# Editing an antibody against an ATP-cone domain

A histidine sits at the start of a short loop between two helices, in the middle of a patch of aromatic, small and charged side chains. The patch belongs to our target, an ATP-cone domain-containing protein from a Candidatus Diapherotrites archaeon, and the binder is an antibody Fv.

The target sequence: MTHTLHIVKRKGHKEPFDEKKAYGSVYWACASAHVHKGECERIAAKAVKALNDFIQDKKEVDSGDLFDFLGRELEKHHKDAAYMFRSHRDLS

The starting design: VH: EVQLVESGGGLVQPGGSLRLSCVASGFTFSLGEMNWVRQAPGKGLEWLSYISASGKNIYYADSVKGRFTISRDNAKNSMYLQMNSLRAEDTAVYYCVRFQVERRSDGKTIAVQSWGQGTLVTVSS VL: DIVMTQSPLSLPVTPGEPASISCRSSQSAVIFGINLLDWYLQKPGQSPQLLIYLAYNRLSGVPDRFSGSGSGTDFTLKISRVEAEDVGVYYCMQYVDGYTFGQGTRLEIK

Folding the sequences together gives this model.
Amino acid sequence: MTHTLHIVKRKGHKEPFDEKKAYGSVYWACASAHVHKGECERIAAKAVKALNDFIQDKKEVDSGDLFDFLGRELEKHHKDAAYMFRSHRDLS
Amino acid sequence: EVQLVESGGGLVQPGGSLRLSCVASGFTFSLGEMNWVRQAPGKGLEWLSYISASGKNIYYADSVKGRFTISRDNAKNSMYLQMNSLRAEDTAVYYCVRFQVERRSDGKTIAVQSWGQGTLVTVSS
Amino acid sequence: DIVMTQSPLSLPVTPGEPASISCRSSQSAVIFGINLLDWYLQKPGQSPQLLIYLAYNRLSGVPDRFSGSGSGTDFTLKISRVEAEDVGVYYCMQYVDGYTFGQGTRLEIK
């Protein structure tokens, strides 16, 4: 399957969804809360898997909705990391 | 107030074993990862082991892998370090450490950490 | 393994004067644009305490005379005006790959 999901940014601009950026955002949130590297990898992988299920039937998604989803998903795994994630919205 | 209290240190011969305990209070222990860090007399700090909040994910420094075992009992608010095959270079003060973010009055959280007072382990013939 | 190298190892300072402590990592302490680097102070007879996290952020209750700077492999802790209560050993720690402390910088009043 080769179609590309687009993220709709704050001013209506679109960019392709980048799974690696989603993974990285969760990873650094965990790491910035002093979570060990191996656990950061585990949590980020699970959060991205859940995100993929959330977006699987969408053509476009609002960047704010992605951010809110990942924040809620991360909170299930690590509350302090979720706080760090929500405090740093600009994920590029 | 977060408190971490280590116990179980003492004098032991090389090749011996010792079990350290860390009792925690002032936070929801089952939601926090925990660490052991040691400091040899007059030396710097060395991280030893990490255990996730659930106890399912565990990591060790190479210097202690295979000899030390970290565990936790969330019902007792306690973490443990089982130390086997002890060597003279294991002589140190052992700290339990909690990395956590600081909770602000506005409901936001910033990084914080707590260290116990340490317990001395001396490995000597 | 990432090696953290501090300089100087001993830092005598006259009260009221500035102090600067360097920390170099053998590999980048940056992941996804964030510096995963802490500064700790261990006062005489006490357990270590966190001063600065994520290279720049002072922990609540840490005086603003402490500041962190640098990025990548080179980091600096500065104390703009040293006070007697600042005596102790300062450690940097990376947490991008496991946890590794520097060897420590002993700050003393001369």
């Amino acid at each position: 399957m080769t179609h590309t999901l687009h993220i709709v940014k704050r001013k209506g601009h679109k960019e392709p969804f980048d799974e690696k950026k989603a993974y990285g955002s969760v990873y650094w949130a965990c790491a910035s809360a002093h979570v060990h590297k191996g656990e950061c990898e585990r949590i980020a992988a699970k959060a991205v898997k859940a995100l993929n299920d959330f977006i699987q039937d969408k053509k476009e998604v609002d960047s704010g909705d992605l951010f809110d989803f990942l924040g809620r998903e991360l909170e299930k795994h690590h509350k302090d990391a979720a706080y760090m994630f929500r405090s740093h919205r600009d994920l590029s | 107030e977060v408190q971490l209290v280590e116990s179980g240190g003492g004098l032991v011969q090389p090749g011996g074993s010792l079990r350290l305990s860390c009792v925690a209070s002032g936070f929801t222990f089952s939601l926090g990862e925990m660490n052991w860090v040691r400091q040899a007399p007059g030396k710097g700090l060395e991280w030893l082991s990490y255990i996730s909040a659930s106890g399912k994910n565990i990591y060790y420094a190479d210097s202690v892998k295979g000899r030390f075992t970290i565990s936790r009992d969330n019902a007792k608010n306690s973490m443990y370090l089982q130390m086997n095959s002890l060597r003279a270079e294991d002589t140190a003060v052992y700290y339990c450490v909690r990395f956590q973010v600081e909770r602000r009055s506005d409901g936001k959280t910033i990084a914080v950490q707590s260290w116990g007072q340490g317990t001395l382990v001396t490995v000597s013939s | 393994d990432i090696v953290m190298t501090q300089s100087p190892l001993s830092l005598p300072v006259t009260p009221g004067e500035p102090a600067s402590i360097s920390c170099r990592s053998s590999q980048s302490a940056v992941i996804f644009g964030i510096n995963l680097l802490d500064w700790y102070l261990q006062k005489p007879g006490q357990s270590p305490q966190l001063l600065i996290y994520l290279a720049y952020n002072r922990l609540s209750g840490v005086p603003d005379r402490f500041s962190g700077s640098g990025s990548g492999t080179d980091f600096t802790l500065k104390i703009s005006r040293v006070e007697a209560e600042d005596v102790g050993v300062y450690y940097c720690m990376q947490y991008v790959d496991g946890y590794t402390f520097g060897q420590g910088t002993r700050l003393e009043i001369k």

The structures and binding effects here are a model's predictions, plausible guesses that nobody has measured. Numbering runs sequentially along each chain. Antibody residues carry VH or VL, and all others, such as that histidine, His34, are the target's. Each mutant is made from the best design so far and compared with it.

## VH F99N

VH Phe99, in CDR-H3, rests against His34. What happens with a smaller, polar asparagine there?

The mutant scores above the start, and the edit is carried forward. VH Asn99 still meets His34, while the antibody shifts so that VH Val101 reaches Tyr83 and VH Thr109 hydrogen-bonds to Ser87. Removing the ring may let the loop settle against that helix.

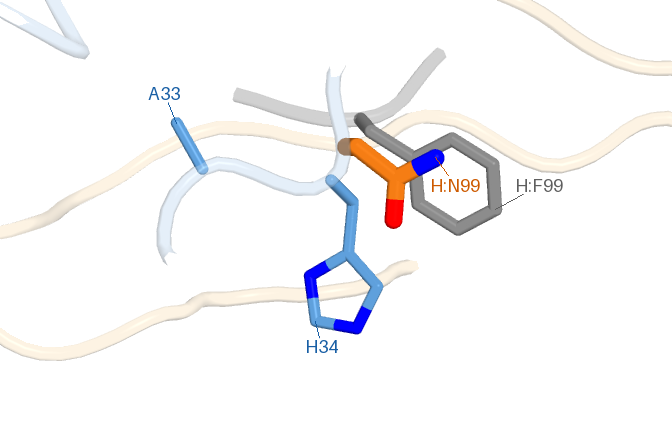
VH F99N beside Ala33 and His34, with the old side chain gray, the new one orange and target residues blue. These views use one predicted model apiece and draw its polar contacts as dashes; the text counts only contacts that most of the models share.

## VL Y95H

VL Tyr95, in CDR-L3, leans on His34 and hydrogen-bonds to the backbone of Ala31. Can histidine do the same job?

The predicted loss is large, and the model no longer places the antibody with confidence. A shorter ring probably cannot span both contacts.

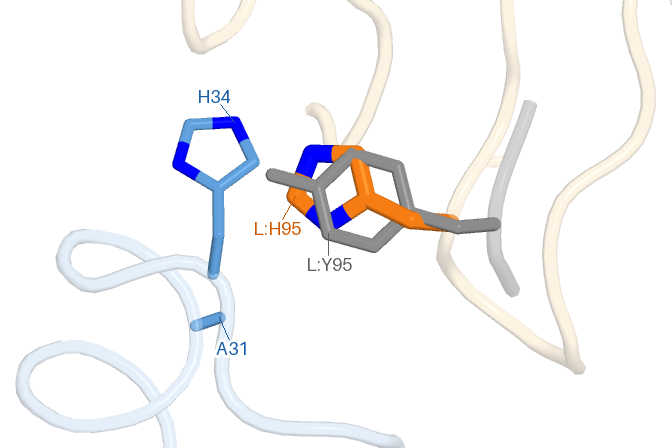
VL Y95H near Ala31 and His34, with the mutant laid onto the earlier pose.

## VH L31K, Y59H, V101K and T109L

VH Leu31 grazes Asp80, and VH Tyr59 touches His36 and hydrogen-bonds to Glu39. VH Val101 nestles among Ala33, Asp80, Tyr83 and Met84, while VH Thr109 meets Tyr83, Met84 and Ser87. What if all four change?

This mutant scores far below the best design so far. It docks differently, with VH Lys101 and VH Leu109 against Trp28 and VH His59 against His34. No single edit can be blamed.

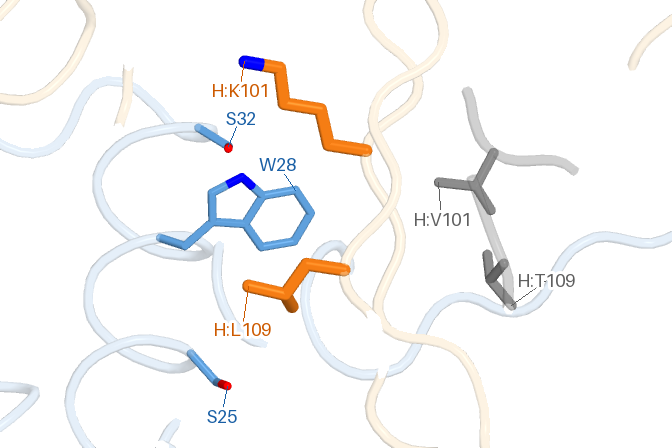
VH V101K and T109L near Ser25, Trp28 and Ser32, with the old binder laid onto the new pose.

## VH Y59F and T109S, VL Y95N and V96Y

VH Tyr59 hydrogen-bonds to Glu39, VH Thr109 to Ser87 and VL Tyr95 to Ala31, while VL Val96 only brushes Lys37. How does the interface take these four edits?

The result is a large predicted loss, with no reliable placement. Two hydrogen-bonding tyrosines go at once, which may matter, though their effects cannot be separated from the rest.

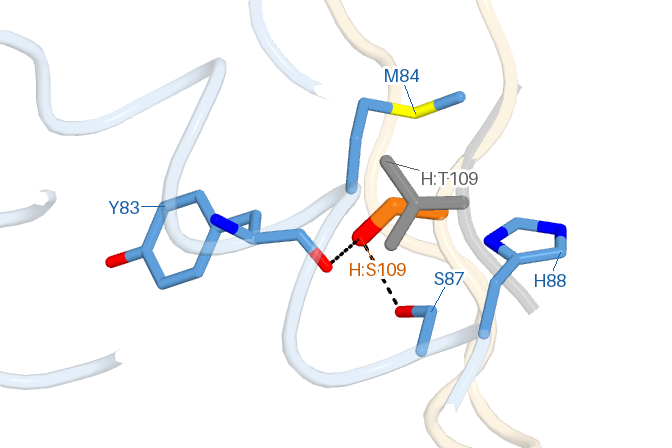
VH T109S with Tyr83, Met84, Ser87 and His88.

## VH G107T and A111N, VL I31A and D38S

VH Gly107 skims Ser87, and VH Ala111 skims Ser32, His34 and Met84. VL Ile31 lies on Tyr27, and VL Asp38 hydrogen-bonds to His34. Where does this set land?

It scores below the best design so far. VH Asn111 adds hydrogen bonds to Ser32 and His34, and both VL positions keep their partners. However, the backbone of VH Thr109 lets go of Ser87 and His88, perhaps because threonine is less flexible than the nearby glycine it replaces.

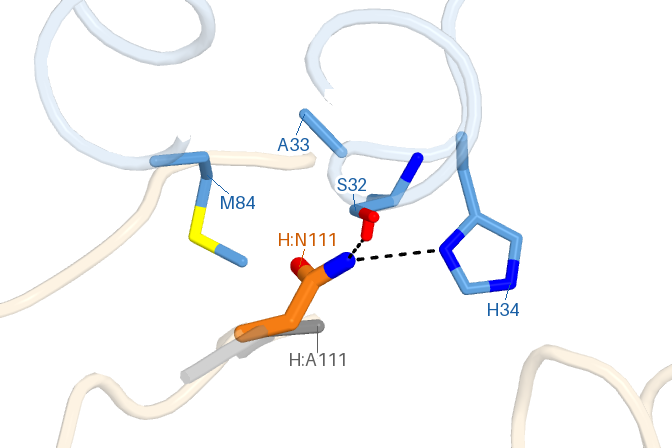
VH A111N among Ser32, Ala33, His34 and Met84.

## VH Y50R

VH Tyr50, in CDR-H2, lies against His36 and hydrogen-bonds to its backbone. What does a long, positive side chain do here?

It brings a large predicted loss. VH Arg50 forms a salt bridge with Asp80 and touches Ala33 and His34, but it leaves His36 and the antibody moves. The new charge pair apparently cannot replace the ring's fit.

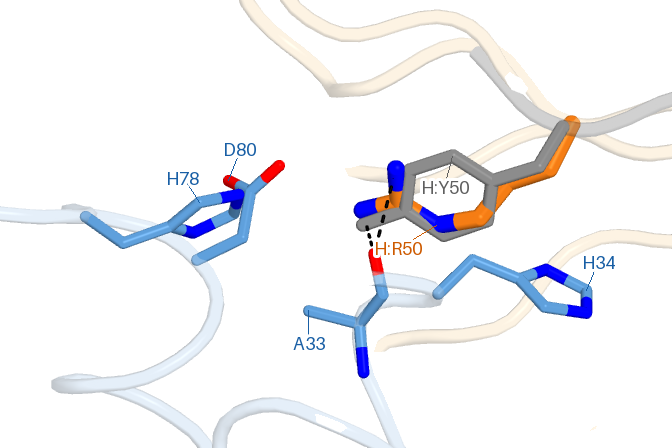
VH Y50R near Ala33, His34, His78 and Asp80, with the old binder laid onto the new pose.

## VH V101K

VH Val101 sits among Ala33, Asp80, Tyr83 and Met84. How does lysine fare as the only edit?

The mutant scores below the best design so far. VH Lys101 finds no lasting partner, and the shifted antibody loses VH Asn99's contact with His34. Even with Asp80 nearby, this mostly nonpolar niche seems to suit a compact side chain.

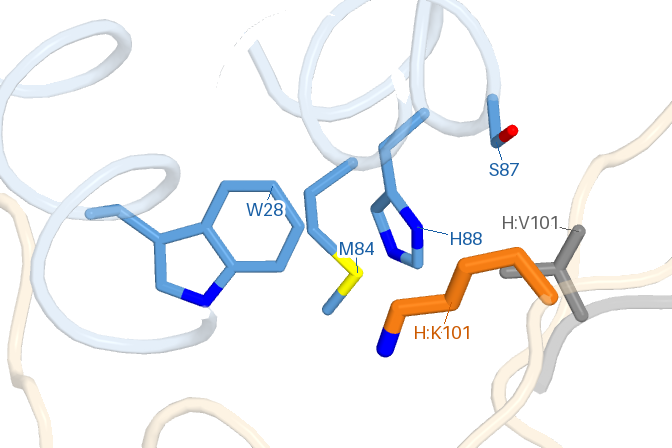
VH V101K near Trp28, Met84, Ser87 and His88, with the old binder laid onto the new pose.

## VH N57R

VH Asn57, in CDR-H2, hydrogen-bonds to Glu39. Does an opposite charge suit that glutamate?

The model predicts a loss. VH Arg57 makes the salt bridge, but also comes close to Arg42, and repulsion there may outweigh it. VH Thr109 also loses its backbone bonds to Ser87 and His88.

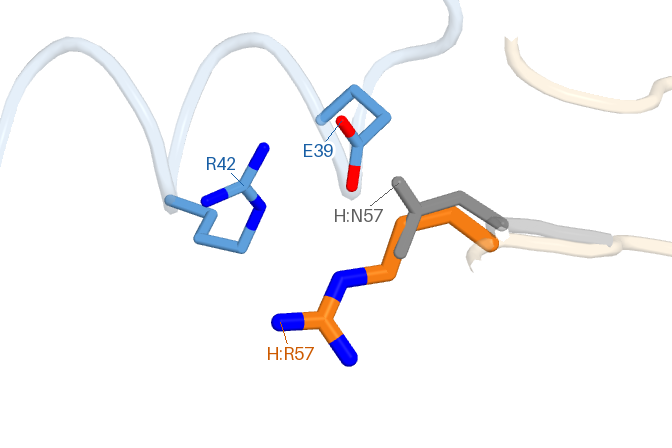
VH N57R with Glu39 and Arg42.

## VH N57D and VL F32Y

Here VH Asn57, beside Glu39, turns negative, and VL Phe32, which lies against Tyr23 and Tyr27, gains a hydroxyl. What does the pair do?

It gives a predicted gain, and both edits are carried forward. VH Asp57 forms a salt bridge with Arg42 despite the nearby Glu39, whose hydrogen bond passes from VH Tyr59 to VH Tyr50. VL Tyr32 keeps both aromatic neighbours. The salt bridge is a plausible cause, but neither edit is tested alone.

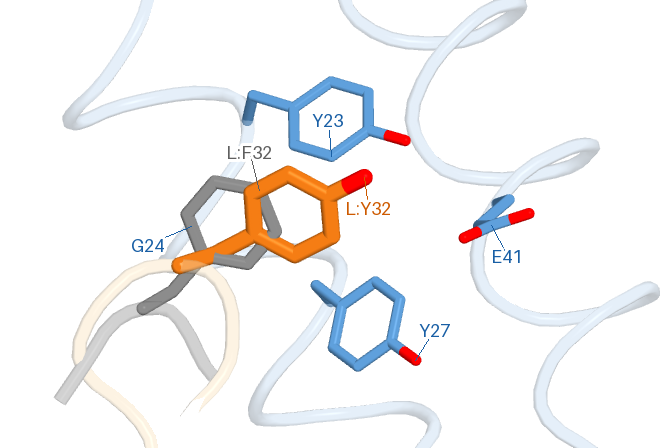
VL F32Y with Tyr23, Gly24, Tyr27 and Glu41.

## VH Y50L, VL Y32D, D38G and Y95V

VH Tyr50 meets His36 and Glu39, VL Tyr32 meets Tyr23 and Tyr27, and VL Asp38 and VL Tyr95 both contact His34. Can smaller residues serve?

This mutant scores far below the best design so far, and its docking is uncertain. Removing three rings and an aspartate probably strips away too much at once.

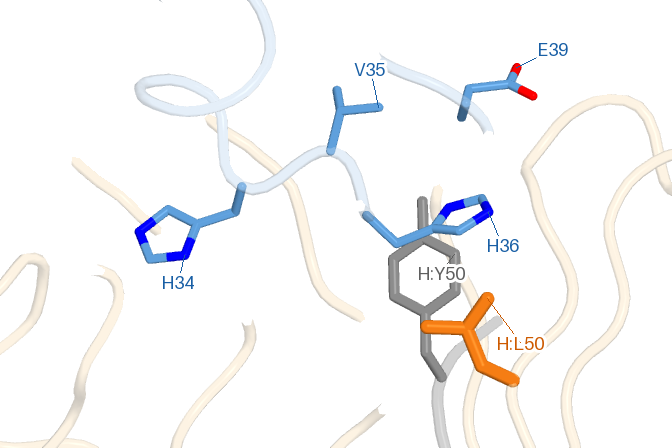
VH Y50L beside His34, Val35, His36 and Glu39.

## VH D57N and Y59F, VL L36Y and L54I

VH Asp57 pairs with Arg42, and VH Tyr59 touches His36. VL Leu36 grazes Tyr27 and Ala31, while VL Leu54 rests on Trp28 and Ser32. What comes of editing all four?

A large predicted loss follows, without a dependable complex to inspect. Asparagine cannot keep the salt bridge, but earlier designs dock with VH Asn57, so the other edits probably contribute.

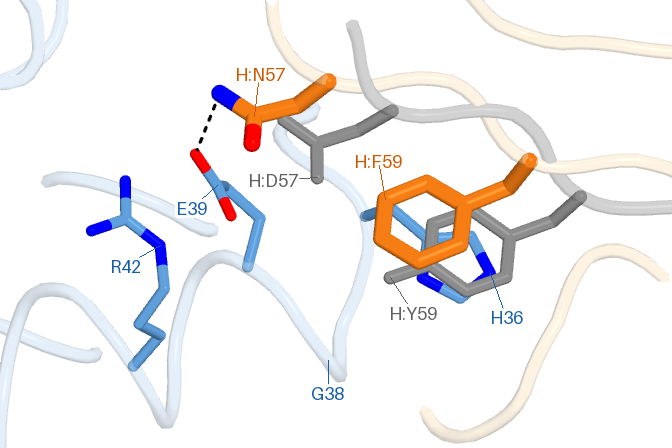
VH Y59F and D57N near His36, Gly38, Glu39 and Arg42.

## VH E33D and Y50D, VL Y53F and Y99L

VH Glu33 hydrogen-bonds to His78, VH Tyr50 and VL Tyr99 flank His36, and the framework residue VL Tyr53 touches His34 and Met84. How do these replacements compare?

They score far below the best design so far. VH Asp33 keeps His78, VH Asp50 hydrogen-bonds to His36 and VL Leu99 still touches it, but VL Phe53 loses its partners. Taking two rings from around His36 may be part of the cost.

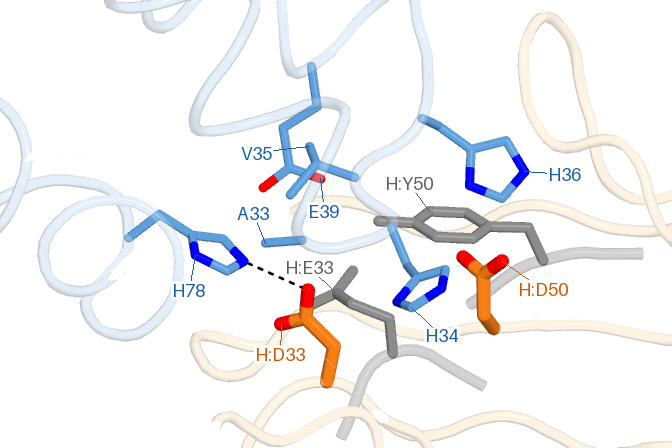
VH E33D and Y50D near His34, His36, Glu39 and His78.

## VL Y32H and L36Y

In CDR-L1, VL Tyr32 lies against Tyr23 and Tyr27, and VL Leu36 lightly contacts Tyr27 and Ala31. What about a smaller ring at one and a bulkier residue at the other?

The predicted loss is large, and the model cannot settle on a binding arrangement. Both mutants containing VL L36Y end this way, which hints at crowding without isolating it.

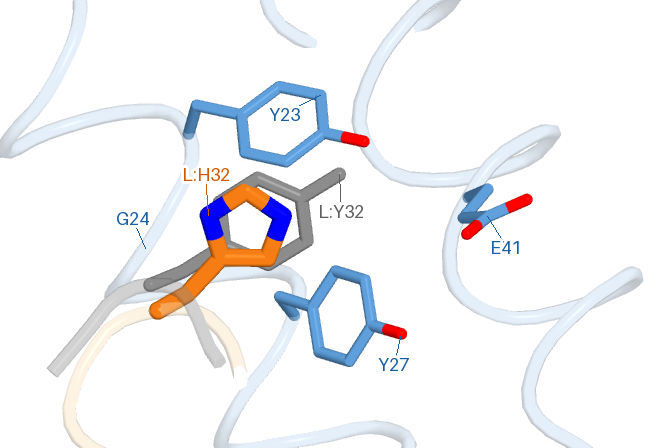
VL Y32H with Tyr23, Gly24, Tyr27 and Glu41.

## VL L54N and Y99L

VL Leu54, in CDR-L2, covers Trp28 and Ser32, and VL Tyr99 touches His36. Will asparagine and leucine fill those places?

The mutant scores below the best design so far. VL Asn54 only skims Ser32, and VL Leu99 falls away from His36. Lost packing at either spot could explain the result.

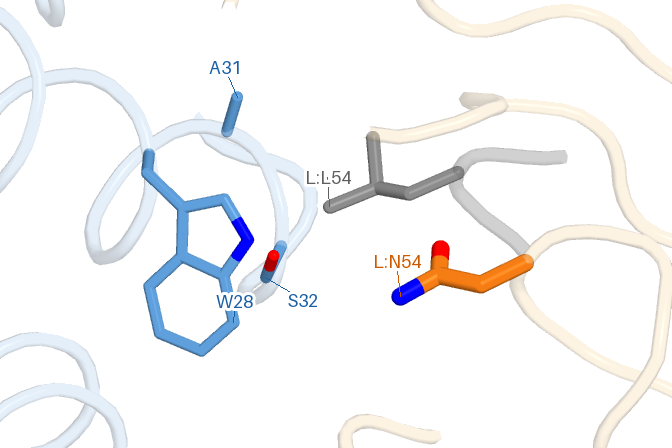
VL L54N near Trp28, Ala31 and Ser32.

## VH E33S, T109P and A111Y, VL I34L

VH Glu33 hydrogen-bonds to His78 but sits near the like-charged Glu39. VH Thr109 meets Tyr83, Met84 and Ser87, VH Ala111 hardly reaches His34, and VL Ile34 touches Tyr27 and Trp28. What do these four edits yield?

Together they score above the best design so far, and all are carried forward. VH Pro109 lies against Tyr83, Met84 and Ser87, VH Tyr111 against Ala33 and His34, and VL Leu34 against Trp28, Ala31 and Ser32. VH Ser33 makes no lasting contact, while VH Asn99 gains a hydrogen bond to His34. Fuller packing and less repulsion may both help, though the credit cannot be divided.

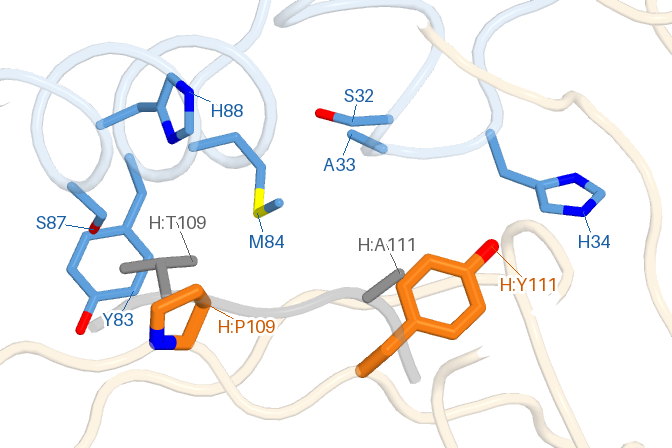
VH T109P and A111Y with Ala33, His34, Tyr83, Met84 and Ser87.

## VL Y95I

VL Tyr95 still links His34 with the backbone of Ala31. Can a branched, nonpolar residue stand in?

The edit is a predicted loss. The antibody docks differently, and VL Ile95 merely brushes Trp28, Ala31 and Ser32. As with histidine, the likely problem is losing tyrosine's reach and hydroxyl.

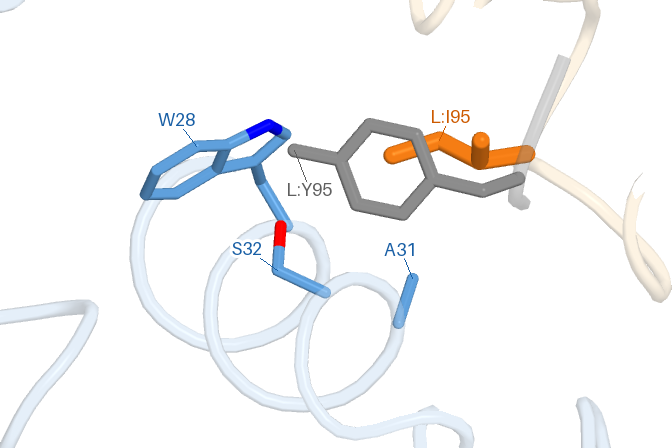
VL Y95I near Trp28, Ala31 and Ser32, with the old binder laid onto the new pose.

## VH L31D

VH Leu31, in CDR-H1, now rests against Lys79. What does a negative charge there do?

The mutant scores about level with the best design so far, and the edit is not kept. VH Asp31 forms a salt bridge with Lys79, but that attraction may only offset the cost of displacing water from both charges.

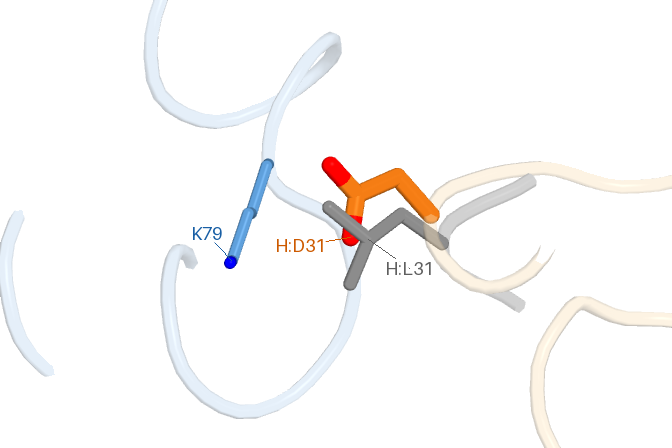
VH L31D beside Lys79.

## What this target asks of a binder

The best design overall carries VH E33S, N57D, F99N, T109P and A111Y, with VL F32Y and I34L. It scores far above the start, and its interface is predicted with confidence.

Its sequence: VH: EVQLVESGGGLVQPGGSLRLSCVASGFTFSLGSMNWVRQAPGKGLEWLSYISASGKDIYYADSVKGRFTISRDNAKNSMYLQMNSLRAEDTAVYYCVRNQVERRSDGKPIYVQSWGQGTLVTVSS VL: DIVMTQSPLSLPVTPGEPASISCRSSQSAVIYGLNLLDWYLQKPGQSPQLLIYLAYNRLSGVPDRFSGSGSGTDFTLKISRVEAEDVGVYYCMQYVDGYTFGQGTRLEIK

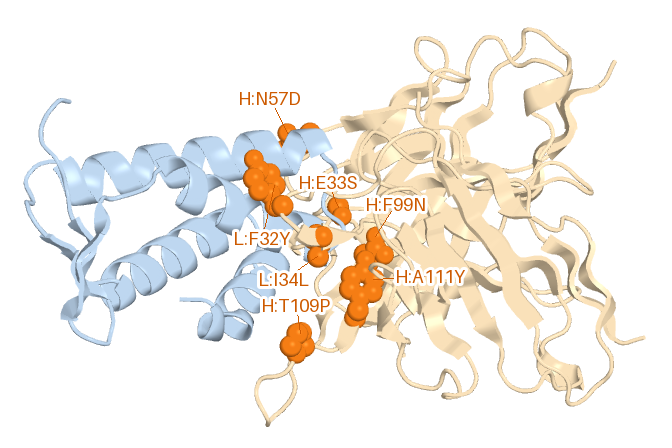
The final complex, with the target pale blue, the binder pale orange and side chains that differ from the start as orange spheres.

The predictions favor surrounding the target's histidine loop with tyrosines and hydrogen-bonding groups. His34 is met by VH Asn99, VH Tyr111, VL Asp38 and VL Tyr95, and His36 by VH Tyr50, VH Tyr59 and VL Tyr99. The evidence is clearest for VH Tyr50 and VL Tyr95, where every mutant that replaces either scores lower.

On the helices, the predictions favor compact nonpolar residues against Tyr83 and Met84, as with VH Val101 and VH Pro109. The other side takes an aromatic VL Tyr32 against Tyr23 and Tyr27, and VL Leu34 against Trp28. Near Arg42 they lean toward an aspartate at VH 57, although several of these choices are supported only in combination.

They argue against positive charges at VH 50, 57 and 101, and more tentatively against tyrosine at VL 36. A new salt bridge is not enough by itself: here, one that displaces good packing or approaches a like charge comes with a predicted loss.